The target is a response regulatory domain-containing protein from unclassified candidate division Zixibacteria.

Target sequence: MKNILIVDDEEDIRSLYQCELEGEGYKTHSVASGEEALQFIGADTSVDLVILDIKMGLLDGLQVLERLRGMKSDLPVILNSAYSTYKNNFTSWLADAYLVKSPNLDELKTQVKELLAP

Starting minibinder sequence: SQYARDHLAYVGERKKISATIYRIQARIEALGPGSPRHREFSRRRDELFDEIGEVFPYMWKERVPFAERVVLVRAAIARLEALERAV

Structure prediction before any mutation:
């Protein structure tokens, strides 16, 4: 069973993504901030993929992504943003995928399945 | 597995992009802000970043396999290294 970490400061997004991804057969954890994400991953937890929001409070998702690459360079990361403009920031190129937030989660589910392929 | 090996190869190449970009930025800043060469190479860097930046949305949208991503990223690195040498 693959473990997905969802990092988003909006509880409604965390709840929706957990429900949808658990319905696909994944185990999920969610945290509200970049600091919590770094602590969770640094605690040597079993995380196979991270879905990472860019716009969060004090520590934004691009900063989190950069730090994650120093910690777990091969951990798949999907950036998840309300905006397409971060695609041109070279830090975003450290991600394995970039998604613009949508009420339709089909592309998210497809990217997760592909990145977790055996 | 072959998938895991391909992913690790991609991760390795992606790291080289970041390192090369930081070296280019340091070399351009050493030219002195406001100098004609600083302006010239800043423009060339920005144009190259725009072109290379199109590669990543393409790879993400088309879900390009990691083995093919390695090829695309190596080509981007070669262009970045050519700029680095020019500065």
């Amino acid at each position: 069973m693959k473990n997905i970490l969802i990092v988003d400061d909006e509880e409604d997004i965390r709840s929706l993504y957990q429900c949808e991804l658990e319905g696909e057969g994944y185990k999920t954890h969610s945290v509200a901030s970049g600091e919590e994400a770094l602590q969770f991953i640094g605690a040597d937890t079993s995380v196979d993929l991270v879905i990472l929001d860019i716009k969060m409070g004090l520590l934004d998702g691009l900063q989190v992504l950069e730090r994650l690459r120093g910690m777990k360079s091969d951990l798949p990361v999907i950036l998840n943003s309300a905006y397409s403009t971060y695609k041109n920031n070279f830090t975003s190129w450290l991600a394995d995928a970039y998604l613009v937030k949508s009420p339709n989660l089909d592309e998210l589910k497809t990217q997760v399945k592909e990145l977790l392929a055996p | 597995s072959q998938y895991a090996r391909d992913h690790l190869a991609y991760v390795g190449e992606r790291k080289k992009i970041s390192a090369t970009i930081y070296r280019i930025q340091a070399r351009i800043e050493a030219l002195g802000p406001g100098s004609p060469r600083h302006r010239e190479f800043s423009r060339r860097r920005d144009e190259l970043f725009d072109e290379i930046g199109e590669v990543f949305p393409y790879m993400w949208k088309e879900r390009v396999p990691f083995a093919e991503r390695v090829v695309l990223v190596r080509a981007a690195i070669a262009r970045l290294e050519a700029l680095e040498r020019a500065v």

Every structure and every effect on binding described here is computed rather than measured.

Can you tell me if H7R and S18H, both in the binder's first helix, compromise binding? They don't; they are predicted to strengthen it. H7 only rests against the target's D74, whereas R7 hydrogen-bonds to that residue's backbone, reaches P76 and forms a salt bridge with D96, despite the target's positive R69 nearby. S18 hardly reaches the target's L94, while the larger H18 lies against F90, W93 and L94 and bonds to the F90 backbone. Either mutation could be responsible, and both enter the working design.

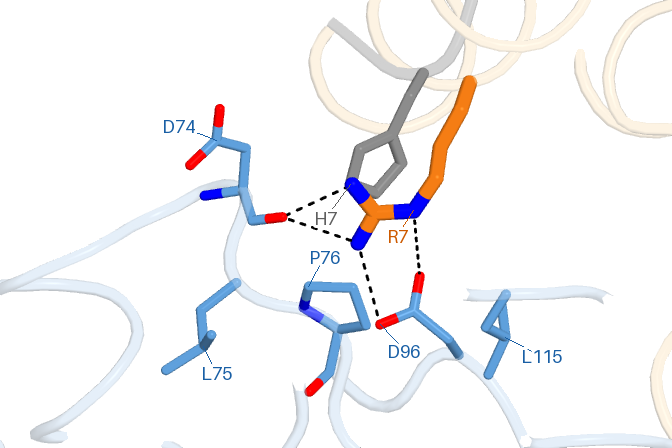
H7R near the target's D74, P76 and D96, with the old side chain gray, the new one orange and target residues blue. Each close-up shows one of several predicted models, with close polar atoms joined by dashes; a bond that most other predictions lack is treated as absent in the text.

What happens to binding in the R7L variant? It likely goes down. Leucine only grazes the target's D74, giving up the backbone hydrogen bond and the salt bridge with D96. A purely nonpolar side chain seems a poor partner for this acidic patch, so R7 stays.

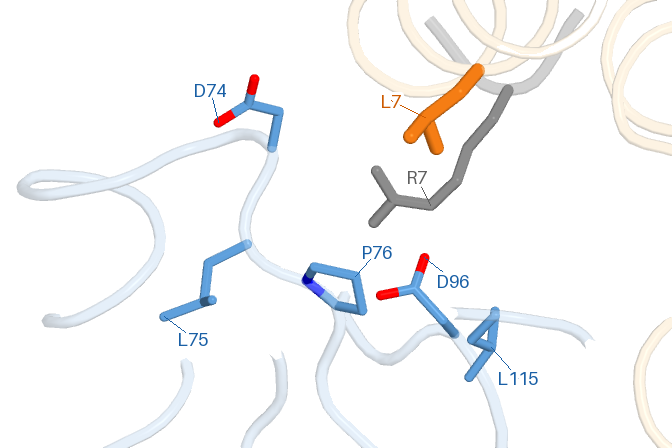
R7L beside the target's D74, P76 and D96.

What happens if we go with R7H and I21V? Predicted binding is roughly unchanged. Histidine again leans on the target's D74 without a salt bridge, and the shorter V21, further along the first helix, keeps the target's F90 but loses W93. Arginine may therefore be dispensable at position 7, although the valine could be masking a cost. Neither mutation is kept.

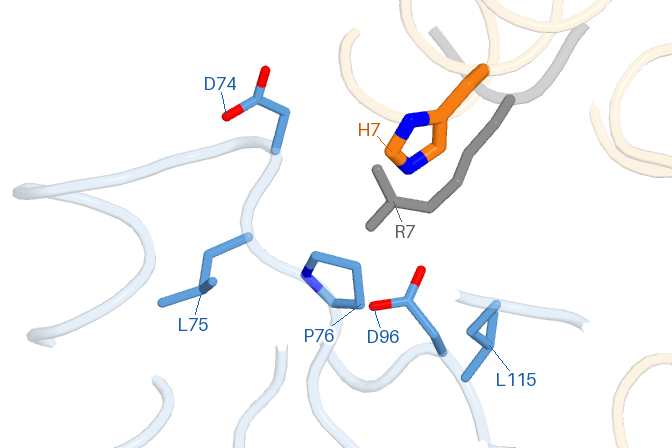
R7H with the target's D74, P76 and D96.

Should Y22R with F49L be considered a gain-of-binding variant? Yes, it is predicted to gain binding. In the first helix, R22 turns tyrosine's hydrogen bond to the target's E66 into a salt bridge while still lying against F90. In the second, F49 only skims the target's F90 and W93, whereas L49 settles against W93. Better charge pairing, a better nonpolar fit or both could explain the gain, and the pair joins the working design.

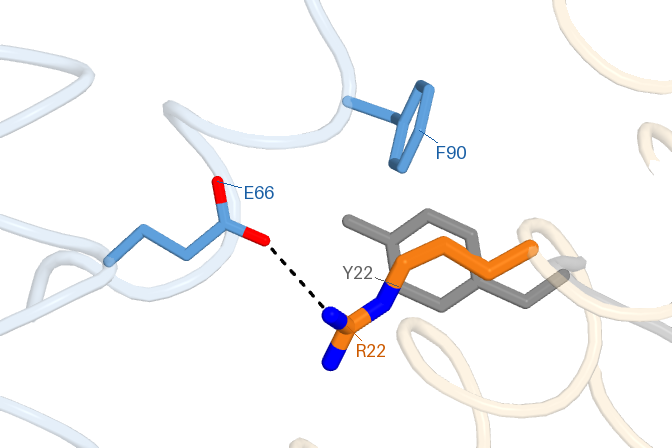
Y22R next to the target's E66 and F90.

What would you predict P57Q does to target engagement? It probably makes it stronger. Both residues sit against the target's K87 from the binder's second helix, so that contact explains little. Glutamine does offer a polar tip, which in later models hydrogen-bonds to the target's N88, and removing proline may also ease the helix. Q57 is carried forward.

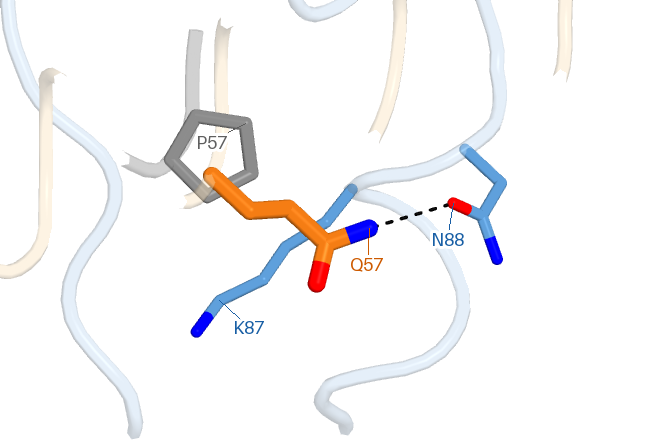
P57Q near the target's K87 and N88.

Could you let me know whether I21V with A67G is likely to hurt the interaction? No, it should actually help, according to the prediction. V21 touches the target's F90 just as I21 does, and position 67, in the third helix, has no lasting contact either way. Elsewhere, the binder's V11 gains contact with the target's S73 and D74, while some hydrogen bonds to the target's backbone disappear. These shifts offer no clear explanation, but both mutations enter the working design.

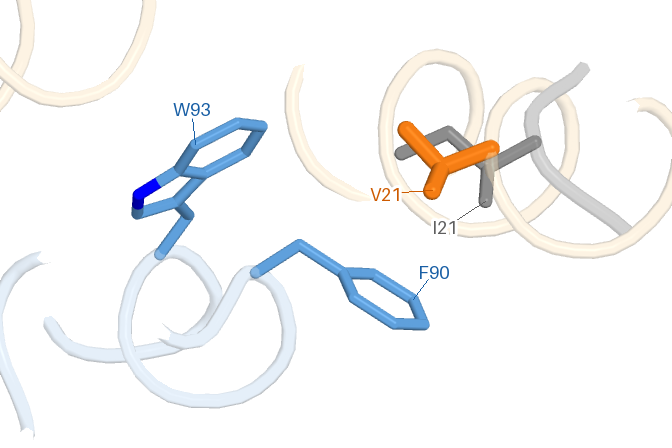
I21V beside the target's F90 and W93.

Can you tell me if D50L compromises binding? No, binding is predicted to stay intact. D50, in the second helix, only brushes the target's N88, and leucine makes fuller contact. A nonpolar side chain against a polar amide apparently adds little, and D50 stays.

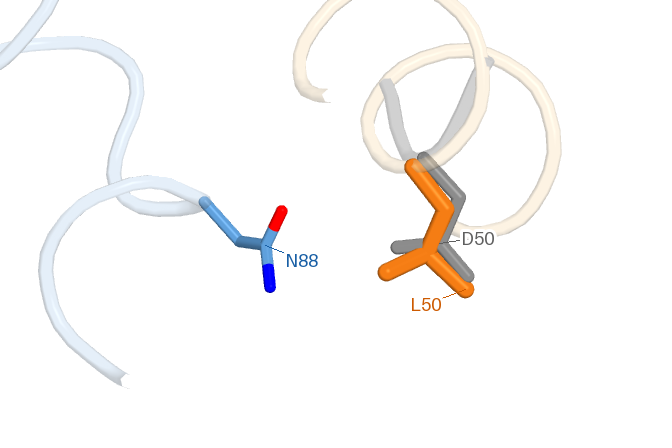
D50L next to the target's N88.

What happens to binding in the variant carrying R14P and I17R? It likely goes down sharply. From the first helix, R14 forms a salt bridge with the target's D96, hydrogen-bonds to the backbone of S73 and L94, and lies along W93 and L94. Proline loses these polar links, scarcely reaches the nonpolar residues and may distort the helix. R17 still meets the target's W93, as I17 does, but brings charge to an aromatic surface. Proline is the likelier cause, though this step cannot separate them, and both are dropped.

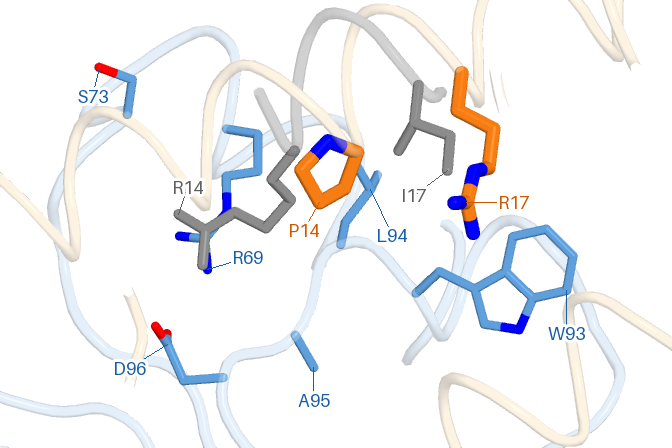
R14P and I17R with the target's S73, W93, L94 and D96.

What happens if we go with R14K and L49W? Predicted binding gets much weaker. Lysine keeps the salt bridge to the target's D96 and bonds to the backbone of L94 and A95, but loses S73 and W93. The bulky W49 makes only glancing contact with the target's W93, and the binder's I17 loses that ring too. The cause may be the loss of arginine's broad, branched head, the poorer fit around W93, or both. The working design is unchanged.

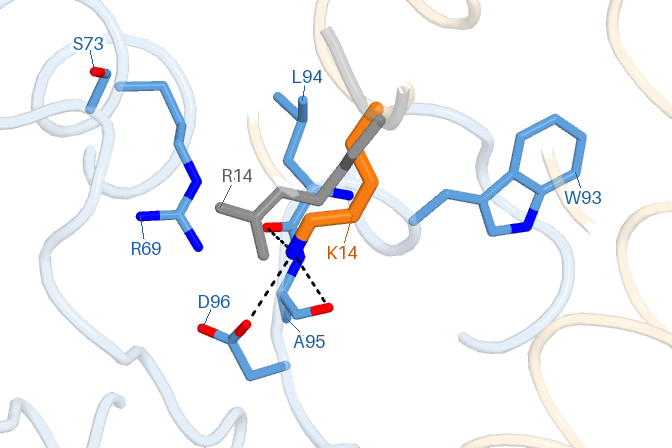
R14K among the target's S73, W93, L94, A95 and D96.

Should Q25V with F66I be considered a gain-of-binding variant? No, the predicted effect is neutral. Valine in the first helix no longer reaches the target's F90, and isoleucine in the third gives up phenylalanine's faint contact with the target's D96 and L115. These contacts appear to be peripheral, and neither mutation is adopted.

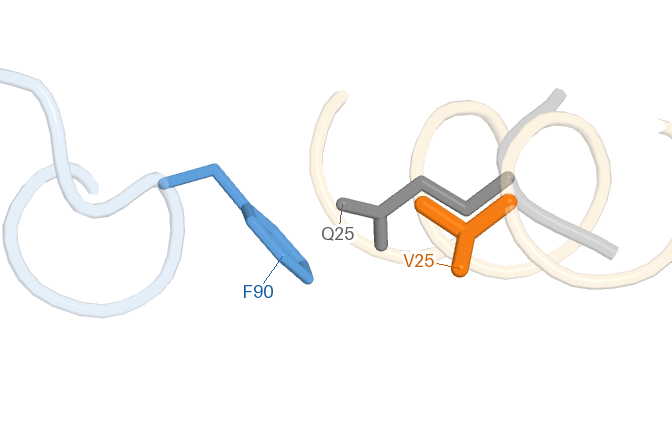
Q25V near the target's F90.

What would you predict I17S and R63M do to target engagement? They probably weaken it. S17 still touches the target's W93, though with less nonpolar surface to offer. R63, in the loop after the second helix, forms salt bridges with the target's E107 and E114; methionine keeps contact with T110 and Q111 but cannot pair with either acid. The lost charge is a plausible cause, though serine may contribute. Both are set aside.

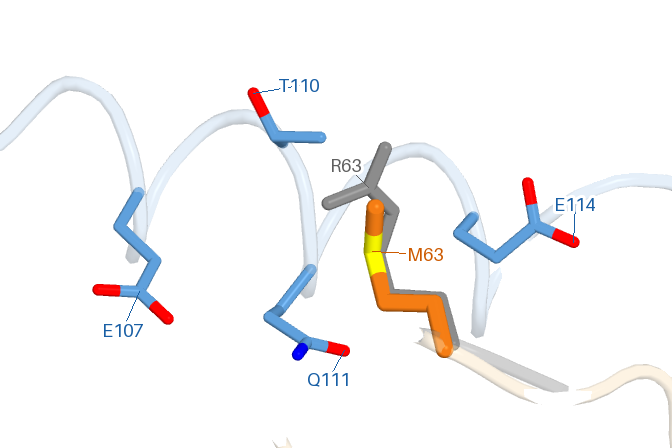
R63M facing the target's E107, T110, Q111 and E114.

Would you mind telling me whether H18Y is likely to hurt the interaction? No, it probably stays the same. In the working design, H18 lies against the target's E66, F90 and L94 and hydrogen-bonds to T91. Tyrosine covers the same patch and bonds to E66 instead, which looks like an even trade. H18 remains.

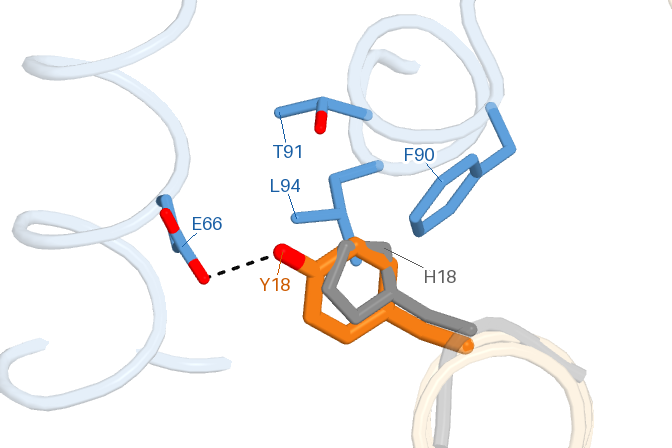
H18Y among the target's E66, F90, T91 and L94.

Can you tell me if R7Y compromises binding? No, predicted binding holds. R7 by now forms salt bridges with the target's D74 and D96; tyrosine rests against both and hydrogen-bonds to D96. Considered alongside histidine and leucine, this suggests that a polar group matters more here than a positive charge. With no gain, R7 stays.

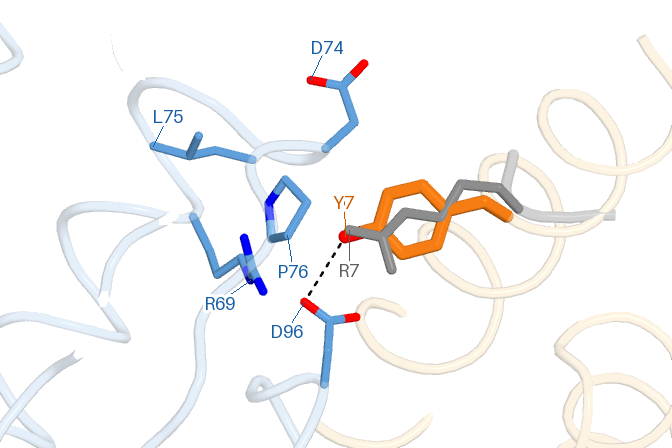
R7Y near the target's R69, D74 and D96.

What happens to binding in the S35G variant? It likely stays put. Neither serine nor glycine makes lasting contact with the target from this binder loop, so there is little to gain or lose. S35 is retained.

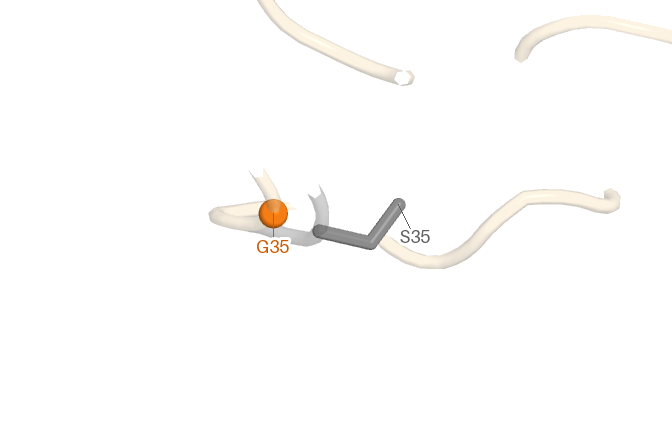
S35G, with no target residue close enough to be drawn.

What happens if we go with H18V and L49I? Nothing much, by prediction. V18 gives up the target's E66 and the hydrogen bond to T91 but still covers F90 and L94, while I49 meets W93 as leucine does. This suggests that nonpolar contact is the main job at both positions. Neither mutation is kept.

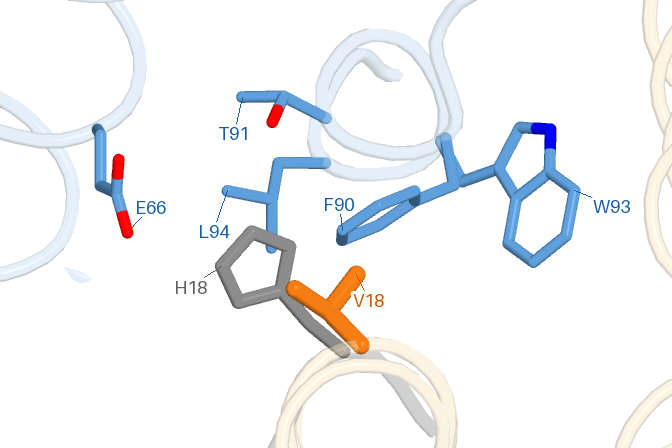
H18V with the target's E66, F90, T91, W93 and L94.

Should R63Y be considered a gain-of-binding variant? No, it is predicted to lose binding. Tyrosine lies against the target's T110, Q111 and E114 but forms no salt bridges, and the binder's nearby W60 loses its hold on the target's K87 and Q111. Made alone, this mutation supports the inference from methionine that position 63 needs its positive charge. R63 stays.

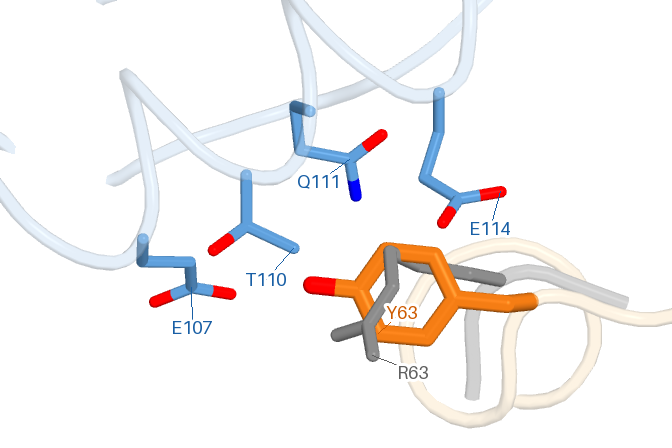
R63Y facing the target's E107, T110, Q111 and E114.

The best design overall carries H7R, S18H, I21V, Y22R, F49L, P57Q and A67G. It is predicted to bind far better than the starting design, with a confidently modelled interface.

Final sequence: SQYARDRLAYVGERKKIHATVRRIQARIEALGPGSPRHREFSRRRDELLDEIGEVFQYMWKERVPFGERVVLVRAAIARLEALERAV

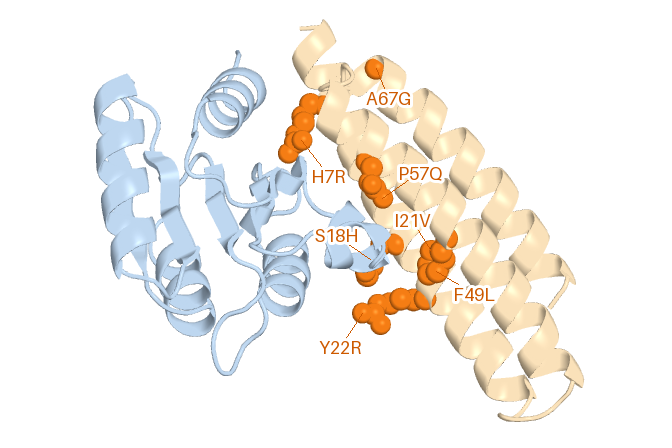
The final complex, with the target pale blue, the binder pale orange and side chains that differ from the start as orange spheres.

So what does this target want from a binder? The predictions favor nonpolar cover for its F90, W93 and L94, supplied by binder positions 17, 18, 21, 49, 52 and 56. Position 18 accepts a ring or valine, and position 49 appears to suit leucine or isoleucine. The binder's W60, never varied, spans the target's K87, S92, W93, A97 and Y98.

Around that core, the predictions favor arginine at binder position 14 for the target's D96 and nearby backbone, at 63 for E107 and E114, and possibly at 22 for E66. Position 7 seems to need a side chain capable of hydrogen bonding, and glutamine is preferred to proline at 57. They argue against leucine at 7, uncharged residues at 63, and the pairings R14P with I17R and R14K with L49W.